# Changing a minibinder against an MBL fold metallo-hydrolase

The target was an MBL fold metallo-hydrolase from the Terrabacteria group, possibly a single domain of it.

Target sequence: MTTTKMTILHTGTVIVDKALPYYRDTDPPLAWTHLLRPKSTLVEIPVSCYLIENSHGLTLIDTGWHTDNRTRWGQIKNLRHQYPANKANLPEGQAIHEQLEEHGIRPRDLDLVLMSHLYCDHADGLRLIKEAPAS

Starting binder: MEITDEQLRALIERAVREGIEYGFGVLDLRDEDRRMVLFHFEDDRLRIYLVGPDDDEPELIREIPVRDRDEAYRVRLEELERVLDRILPN

A model of the two together, with the target as the first chain:
Amino acid sequence: MTTTKMTILHTGTVIVDKALPYYRDTDPPLAWTHLLRPKSTLVEIPVSCYLIENSHGLTLIDTGWHTDNRTRWGQIKNLRHQYPANKANLPEGQAIHEQLEEHGIRPRDLDLVLMSHLYCDHADGLRLIKEAPAS
Amino acid sequence: MEITDEQLRALIERAVREGIEYGFGVLDLRDEDRRMVLFHFEDDRLRIYLVGPDDDEPELIREIPVRDRDEAYRVRLEELERVLDRILPN
Repeated sequence: MTTTKMTILHTGTVIVDKALPYYRDTDPPLAWTHLLRPKSTLVEIPVSCYLIENSHGLTLIDTGWHTDNRTRWGQIKNLRHQYPANKANLPEGQAIHEQLEEHGIRPRDLDLVLMSHLYCDHADGLRLIKEAPAS
Repeated sequence: MEITDEQLRALIERAVREGIEYGFGVLDLRDEDRRMVLFHFEDDRLRIYLVGPDDDEPELIREIPVRDRDEAYRVRLEELERVLDRILPN
């Protein structure tokens, strides 16, 4: 009998207009871009990753933001056309490799990484995993 | 937290389904070549790419005509079967 342990890792947040995730028919055109809208329409949503541990090993689903997003210039360069409709917030200690380390896991201890989206808020942290030194 | 086999399957199936339009990727870190497999649906085609650690651009290795998003999802699951067997309990 095998058991599966799942740990949810909140690897920062994304700041977007509420029209993007919570579209309403009464929203104006292009509301999702935050164009001409007050700050009160912005929402901050967790960027979540899932660490799966079972008899087959360690699997990570999504990788979150890269640490380049911690500076204004780095974020603009990293997000390119997604900025400013999407803004990253990555507090110190919350990048994927930092949270894995807190759980006693080196990036190279992972067996499998799945990216559910190839956009920065899901796949950006892949560089942190691939660039980690061999153990 | 502990989760059931059904919950794990649902999580993975949701990840695969969400990746239909935005691209889905699998990196097998135990693979000596460390190649990533990318799946992308566009223009009624499911495209499968390989990206090696030294590659500048993904290499298109397969292109499968599919009618819609539901067919793309089913074909993607078929192509991912061996990877999914590594995650899901027997």

All structures and binding changes described here were predicted by computation, and none was observed experimentally.

## The first strand and first helix

With D28G, the binder's predicted affinity fell sharply below that of its parent, the starting design. D28, in the binder's first strand, had rested against target L112, and the variant could not be placed reliably. Glycine removes that side chain and loosens the backbone, which may have unsettled the strand.

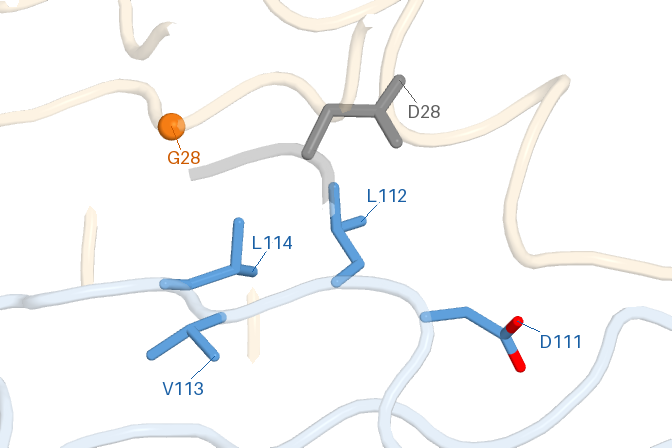
D28G laid onto the parent's pose near target D111 to L114, with the old side chain gray, the new one orange and target residues blue. These views use one predicted model apiece and draw its polar contacts as dashes; a bond that most other predictions lack is treated as absent in the text.

In the binder's first helix, G19Q greatly decreased predicted affinity and left no dependable model of the complex. G19 had made a backbone hydrogen bond with target S116, an approach probably too close to leave room for glutamine.

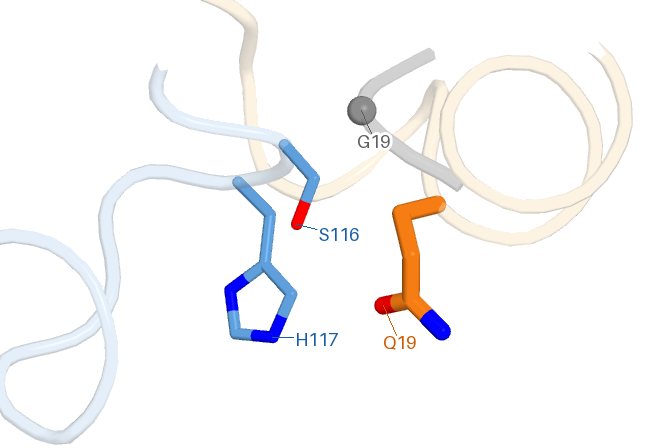
G19Q beside target S116 and H117.

The next step, I3Q/I12L/L27N/D28L, severely weakened predicted binding, with no settled pose. Binder I3 had touched target T4 and M6, I12 had met target I61, and L27 and D28 had lain against target K130 and L112. Two hydrophobic side chains became polar, a plausible cost, but no single change could be blamed.

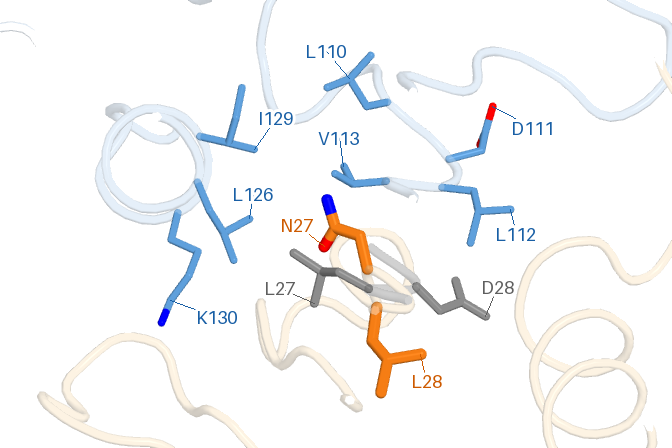
L27N and D28L near target L110 to V113, L126 and K130.

Following L8E/I12H/R86Q/I87L, predicted binding was much reduced and the binder's position became uncertain. Binder L8 and I12 had covered target I52 and I61. In the second helix, I87 had nestled against target T59, L112 and L114, while R86 only grazed the surface. Glutamate and histidine were probably poor partners for the target's isoleucines.

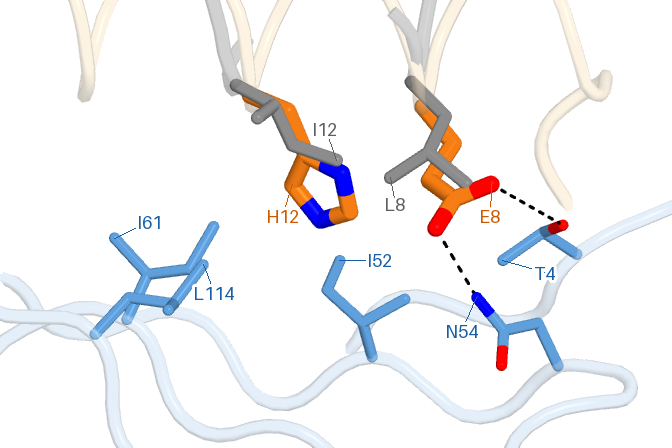
L8E and I12H near target I52, I61 and L114.

When L27Y was made, the binder was predicted to bind better, and this variant became the parent. Tyrosine kept the strand's backbone hydrogen bond with target V113 and the contact with K130, and also packed against V113 and L126. The broad ring seemed to cover this patch more fully than leucine. Nearby, binder L29 reached target L112, and R30 gained hydrogen bonds to the backbone of target R108 and D109.

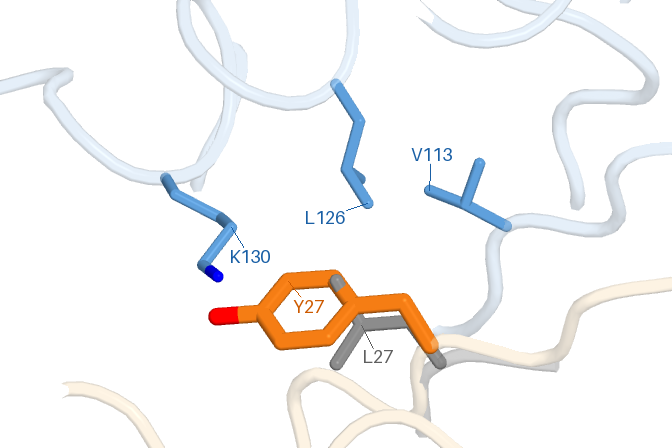
L27Y with target V113, L126 and K130.

## The N-terminal contacts and the loop after the first strand

With L8I, predicted affinity dropped steeply. Isoleucine still met target I52 and also touched T4, while distant binder R30 lost its hydrogen bonds to the target backbone. The local contacts did not explain so large a loss, though a β-branched side chain may sit less comfortably in this helix.

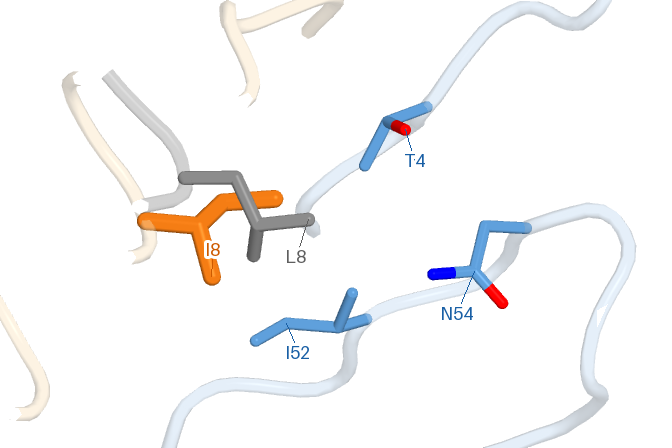
L8I near target T4, I52 and N54.

The M1I/I3Y/E18K/Y22Q changes greatly decreased predicted affinity, and no reliable complex emerged. Binder M1 and I3 had paired with the backbone of target M6 and T4, while E18 and Y22 had leaned on target H117, with Y22 also reaching Y119. Crowding at the N-terminus or loss of the helix's aromatic ring could each have contributed.

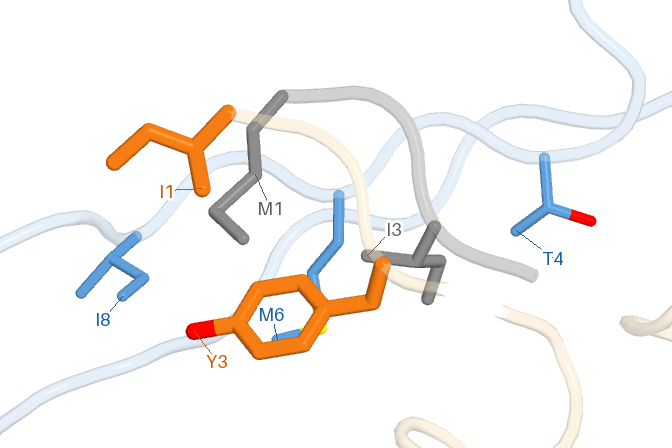
I3Y and M1I near target T4, M6 and I8.

E2D/L11M/E18L/L29F weakened predicted binding. Binder D2 still touched target T3, but M11 traded target I61 for M6 and Y50, and L18 left target H117. In the loop, F29 exchanged target R108 and L112 for V113 and K130, while neighbouring Y27 lost its packing on V113. The two rings may have competed, although the helix changes could equally have been responsible.

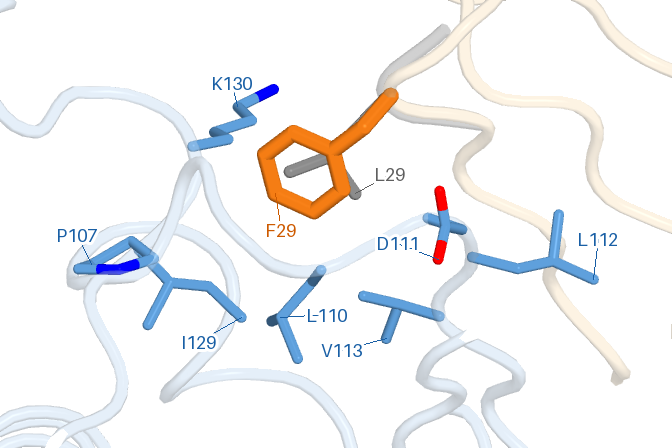
L29F near target L110 to V113 and K130.

## The second and third strands and their surroundings

Following V37E, predicted binding was essentially unaltered, and the L27Y parent stayed. Neither side chain at this second-strand position had a lasting target contact. Binder R30 again lost its hydrogen bonds to the target backbone, so these seemed dispensable and an unlikely explanation for the L8I result.

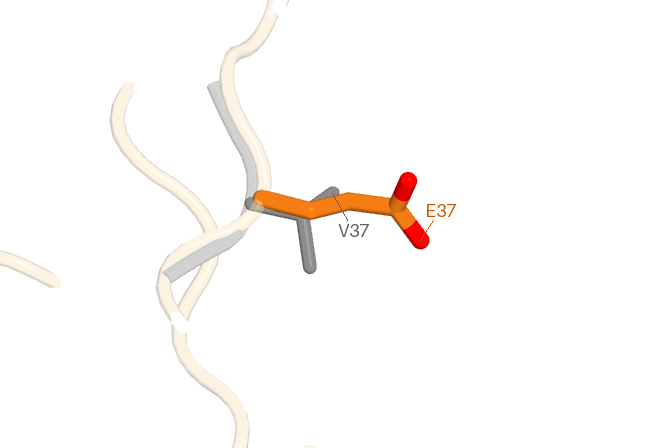
V37E, with no target residue close enough to draw.

When Y49F was made, the binder was predicted to bind about equally well, and the change was not kept. This third-strand position made no sustained contact with the target, with or without its hydroxyl. Binder L11 picked up target Y50, and R30 let go of the target backbone.

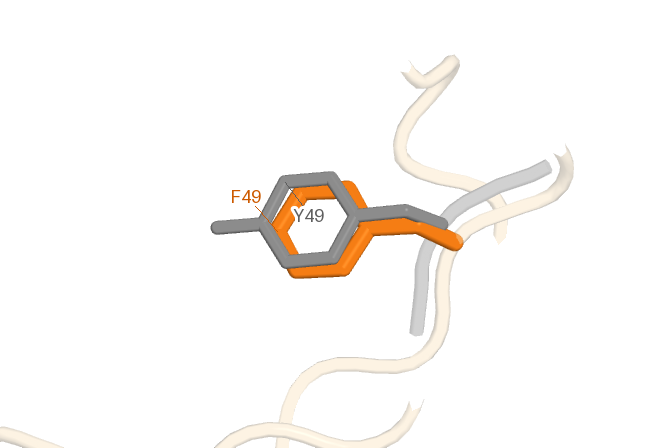
Y49F, with no target residue near enough to show.

With R30K/M36I/E71D/R76M, predicted affinity rose, and all four changes passed into the new parent. Binder K30 kept the salt bridge to target D111 without arginine's bonds to the backbone. I36 retained target L126 and swapped M115 for K130, joining the patch covered by Y27, while positions 71 and 76 stayed off the interface. Binder L11 and R86 gained packing on target Y50 and L112. Better filling around target L126 was a plausible cause, but this step did not isolate it.

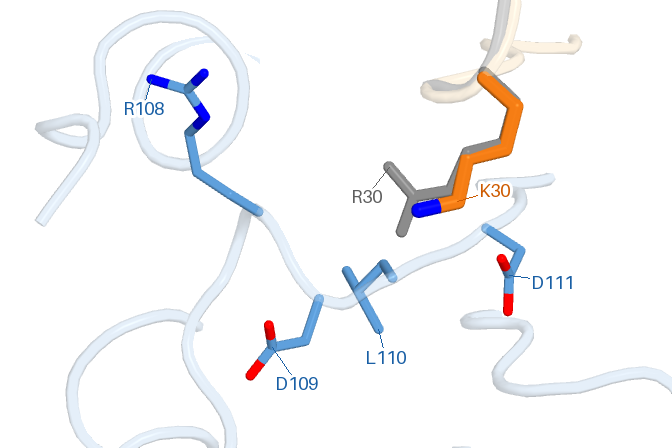
R30K beside target R108 to D111.

## The helix-to-strand turn and the hydrophobic faces

In the turn before the binder's first strand, G23L decreased predicted affinity. Glycine had only brushed the target, whereas leucine packed against target L118 and hydrogen-bonded to its backbone. Binder E18, however, lost target H117. The turn may have needed glycine's flexibility more than the extra contact.

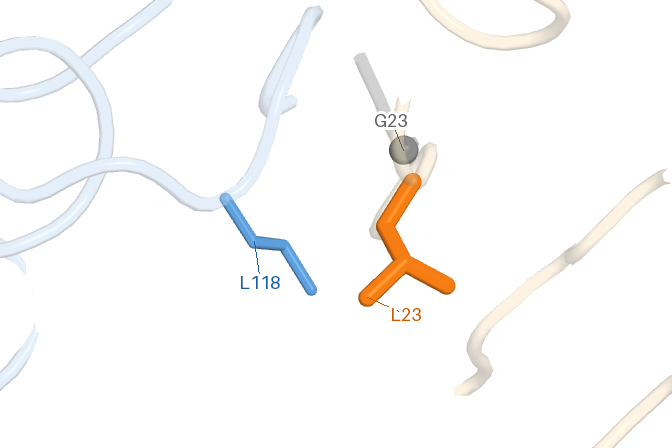
G23L beside target L118.

L8E/D28Y/I36R/I87Y severely weakened predicted binding and shifted the pose. Binder E8 and Y87 lost their hold on the target, and Y28 only skimmed target I45 and P46. R36 left target L126 and K130 to hydrogen-bond with S48 and Y50. Charge and bulk at formerly aliphatic positions probably disrupted the fit, and the new bonds did not compensate.

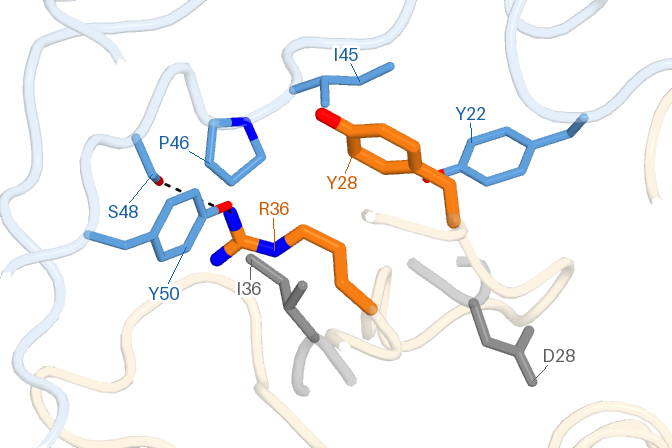
I36R and D28Y, with the old binder laid onto the new pose, near target I45, P46, S48 and Y50.

Following I3W/A15G/F24Y/R86A, predicted binding was greatly reduced, with no trustworthy placement. Binder F24 had lain across target L114, M115 and S116, where an added hydroxyl might have been hard to accommodate. Tryptophan could also have crowded target T4 and M6, glycine softened the helix, and alanine removed the side chain that had reached target L112.

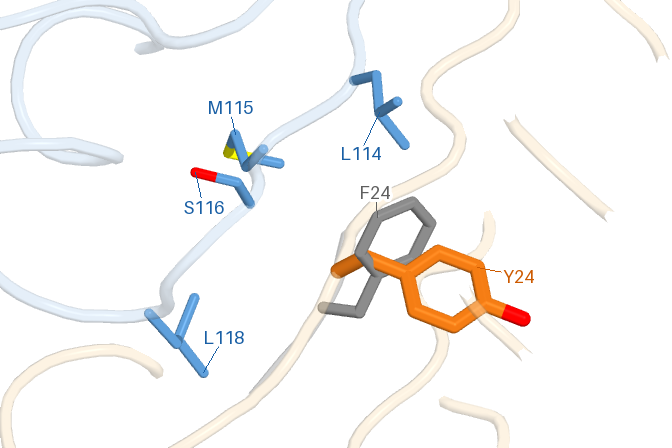
F24Y near target L114, M115, S116 and L118.

When A15N was made, predicted binding stayed about level, so the parent remained. Alanine in the first helix had scarcely touched target I61 and S116. Asparagine packed against S116 and hydrogen-bonded to it, while binder L11 lost target Y50. The new bond may only have repaid the cost of taking an amide out of water.

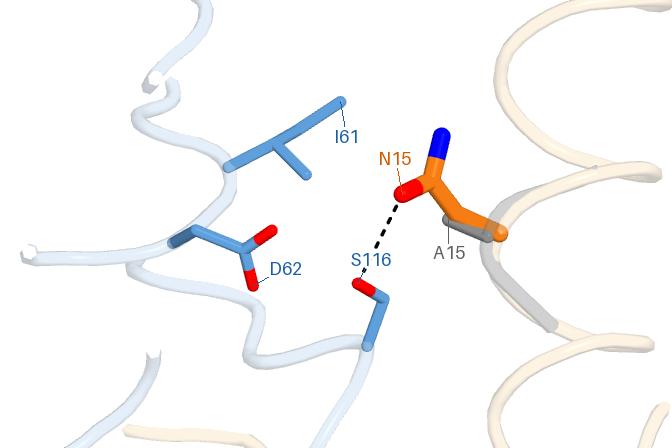
A15N near target I61, D62 and S116.

With L11I/G25F/V26Y/I87L, predicted affinity fell sharply. Binder F25 reached target M115, L118, A123 and L126, and Y26 added target L112. But I11 largely withdrew from the target, L87 lost target L114, and binder G19 and F24 lost their bond and packing with target S116. The added rings may have wedged the first helix away.

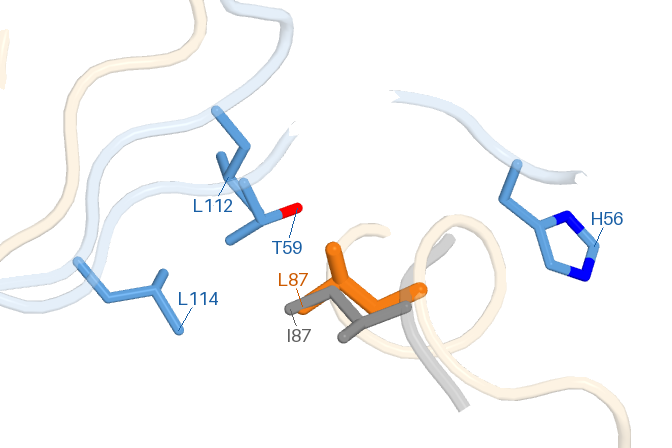
I87L near target H56, T59, L112 and L114.

## Both ends of the paired strand and the N-terminus

The M1E/E2Q/L8F/L29Y changes did not appreciably alter predicted affinity and were not retained. Binder E1 preserved the contacts with target M6, Q2 loosened from target T3, and F8 still covered target T4 and I52. Y29 gave up target L112 but gained P107, V113 and a hydrogen bond to the backbone of I129. As with F29, binder Y27 lost its packing on target V113, so gains and losses may have cancelled.

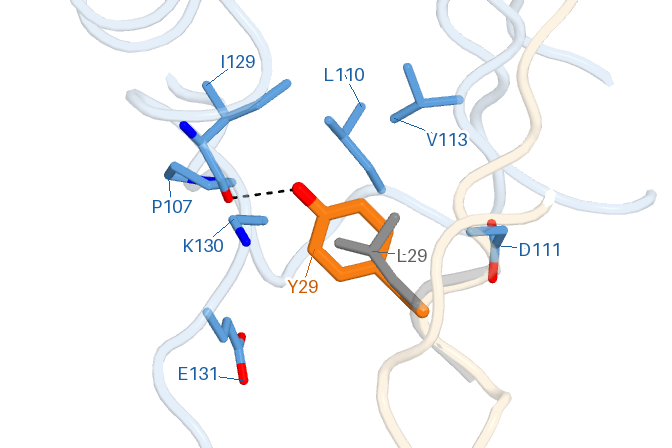
L29Y near target P107, D111, V113 and I129.

K30R left predicted binding much as it was, and lysine stayed. Arginine made the same salt bridge with target D111, while binder R86 slipped off target L112. Either positive side chain seemed to serve, suggesting that the earlier gain with R30K had come from its companion changes.

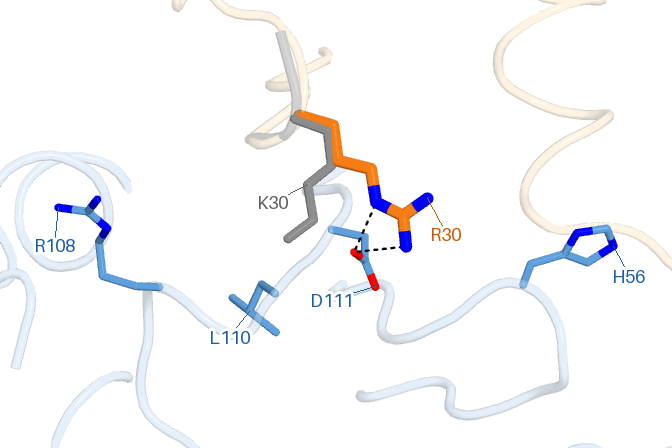
K30R near target R108, L110 and D111.

Following I3T/R14V/F24S/Y27F, predicted binding was far weaker. Binder F27 kept all of tyrosine's contacts, but T3 lost its packing on target T4, and V14 gave up a faint touch on target Y50. S24 replaced the ring's broad packing with a hydrogen bond to the backbone of target S116, and the first helix lost contacts with target I61, S116 and H117. Removing the F24 ring was the likeliest cause, though it was not tested alone.

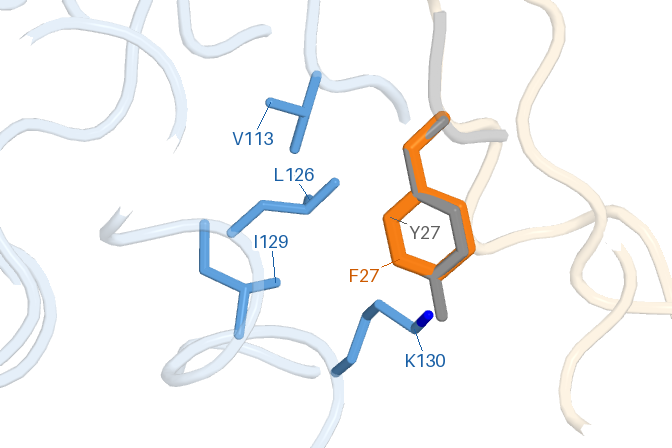
Y27F near target V113, L126, I129 and K130.

## The complex and what the target wants

The best design carried L27Y/R30K/M36I/E71D/R76M. It was predicted to bind far better than the starting binder, with a confidently modelled interface.

Final binder: MEITDEQLRALIERAVREGIEYGFGVYDLKDEDRRIVLFHFEDDRLRIYLVGPDDDEPELIREIPVRDRDDAYRVMLEELERVLDRILPN

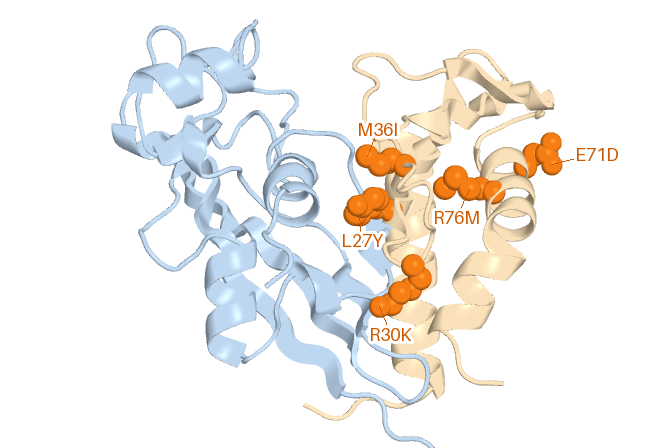
The whole final complex, with the target pale blue, the binder pale orange and side chains that differ from the start as orange spheres.

The predictions favored a binder whose backbone paired with target D111 to L118, chiefly through positions 19, 22, 25, 27 and 29, with the N-terminus paired against target T4 and M6. The clearest side-chain gain was an aromatic ring at binder 27, over target V113, L126 and K130. Beside it, the best design had isoleucine at 36, and either lysine or arginine at 30 suited target D111.

The favored designs also kept hydrophobic side chains at binder 3, 8, 11, 24 and 87, covering target M6, I52, I61, L112 and L114, although most of that evidence came from combined changes. Position 8 was sensitive to shape: leucine served, phenylalanine was tolerated alongside other changes, and isoleucine was costly. Binder 15 accepted asparagine, and 37 and 49 each tolerated a change away from the interface.

The predictions argued against replacing glycine with a large side chain at binder 19 or 23, against glycine at 28 and, less directly, against charged or small polar residues on the hydrophobic faces. Extra contacts were not enough in themselves, especially when they came at the expense of the first helix's fit around target S116 and H117.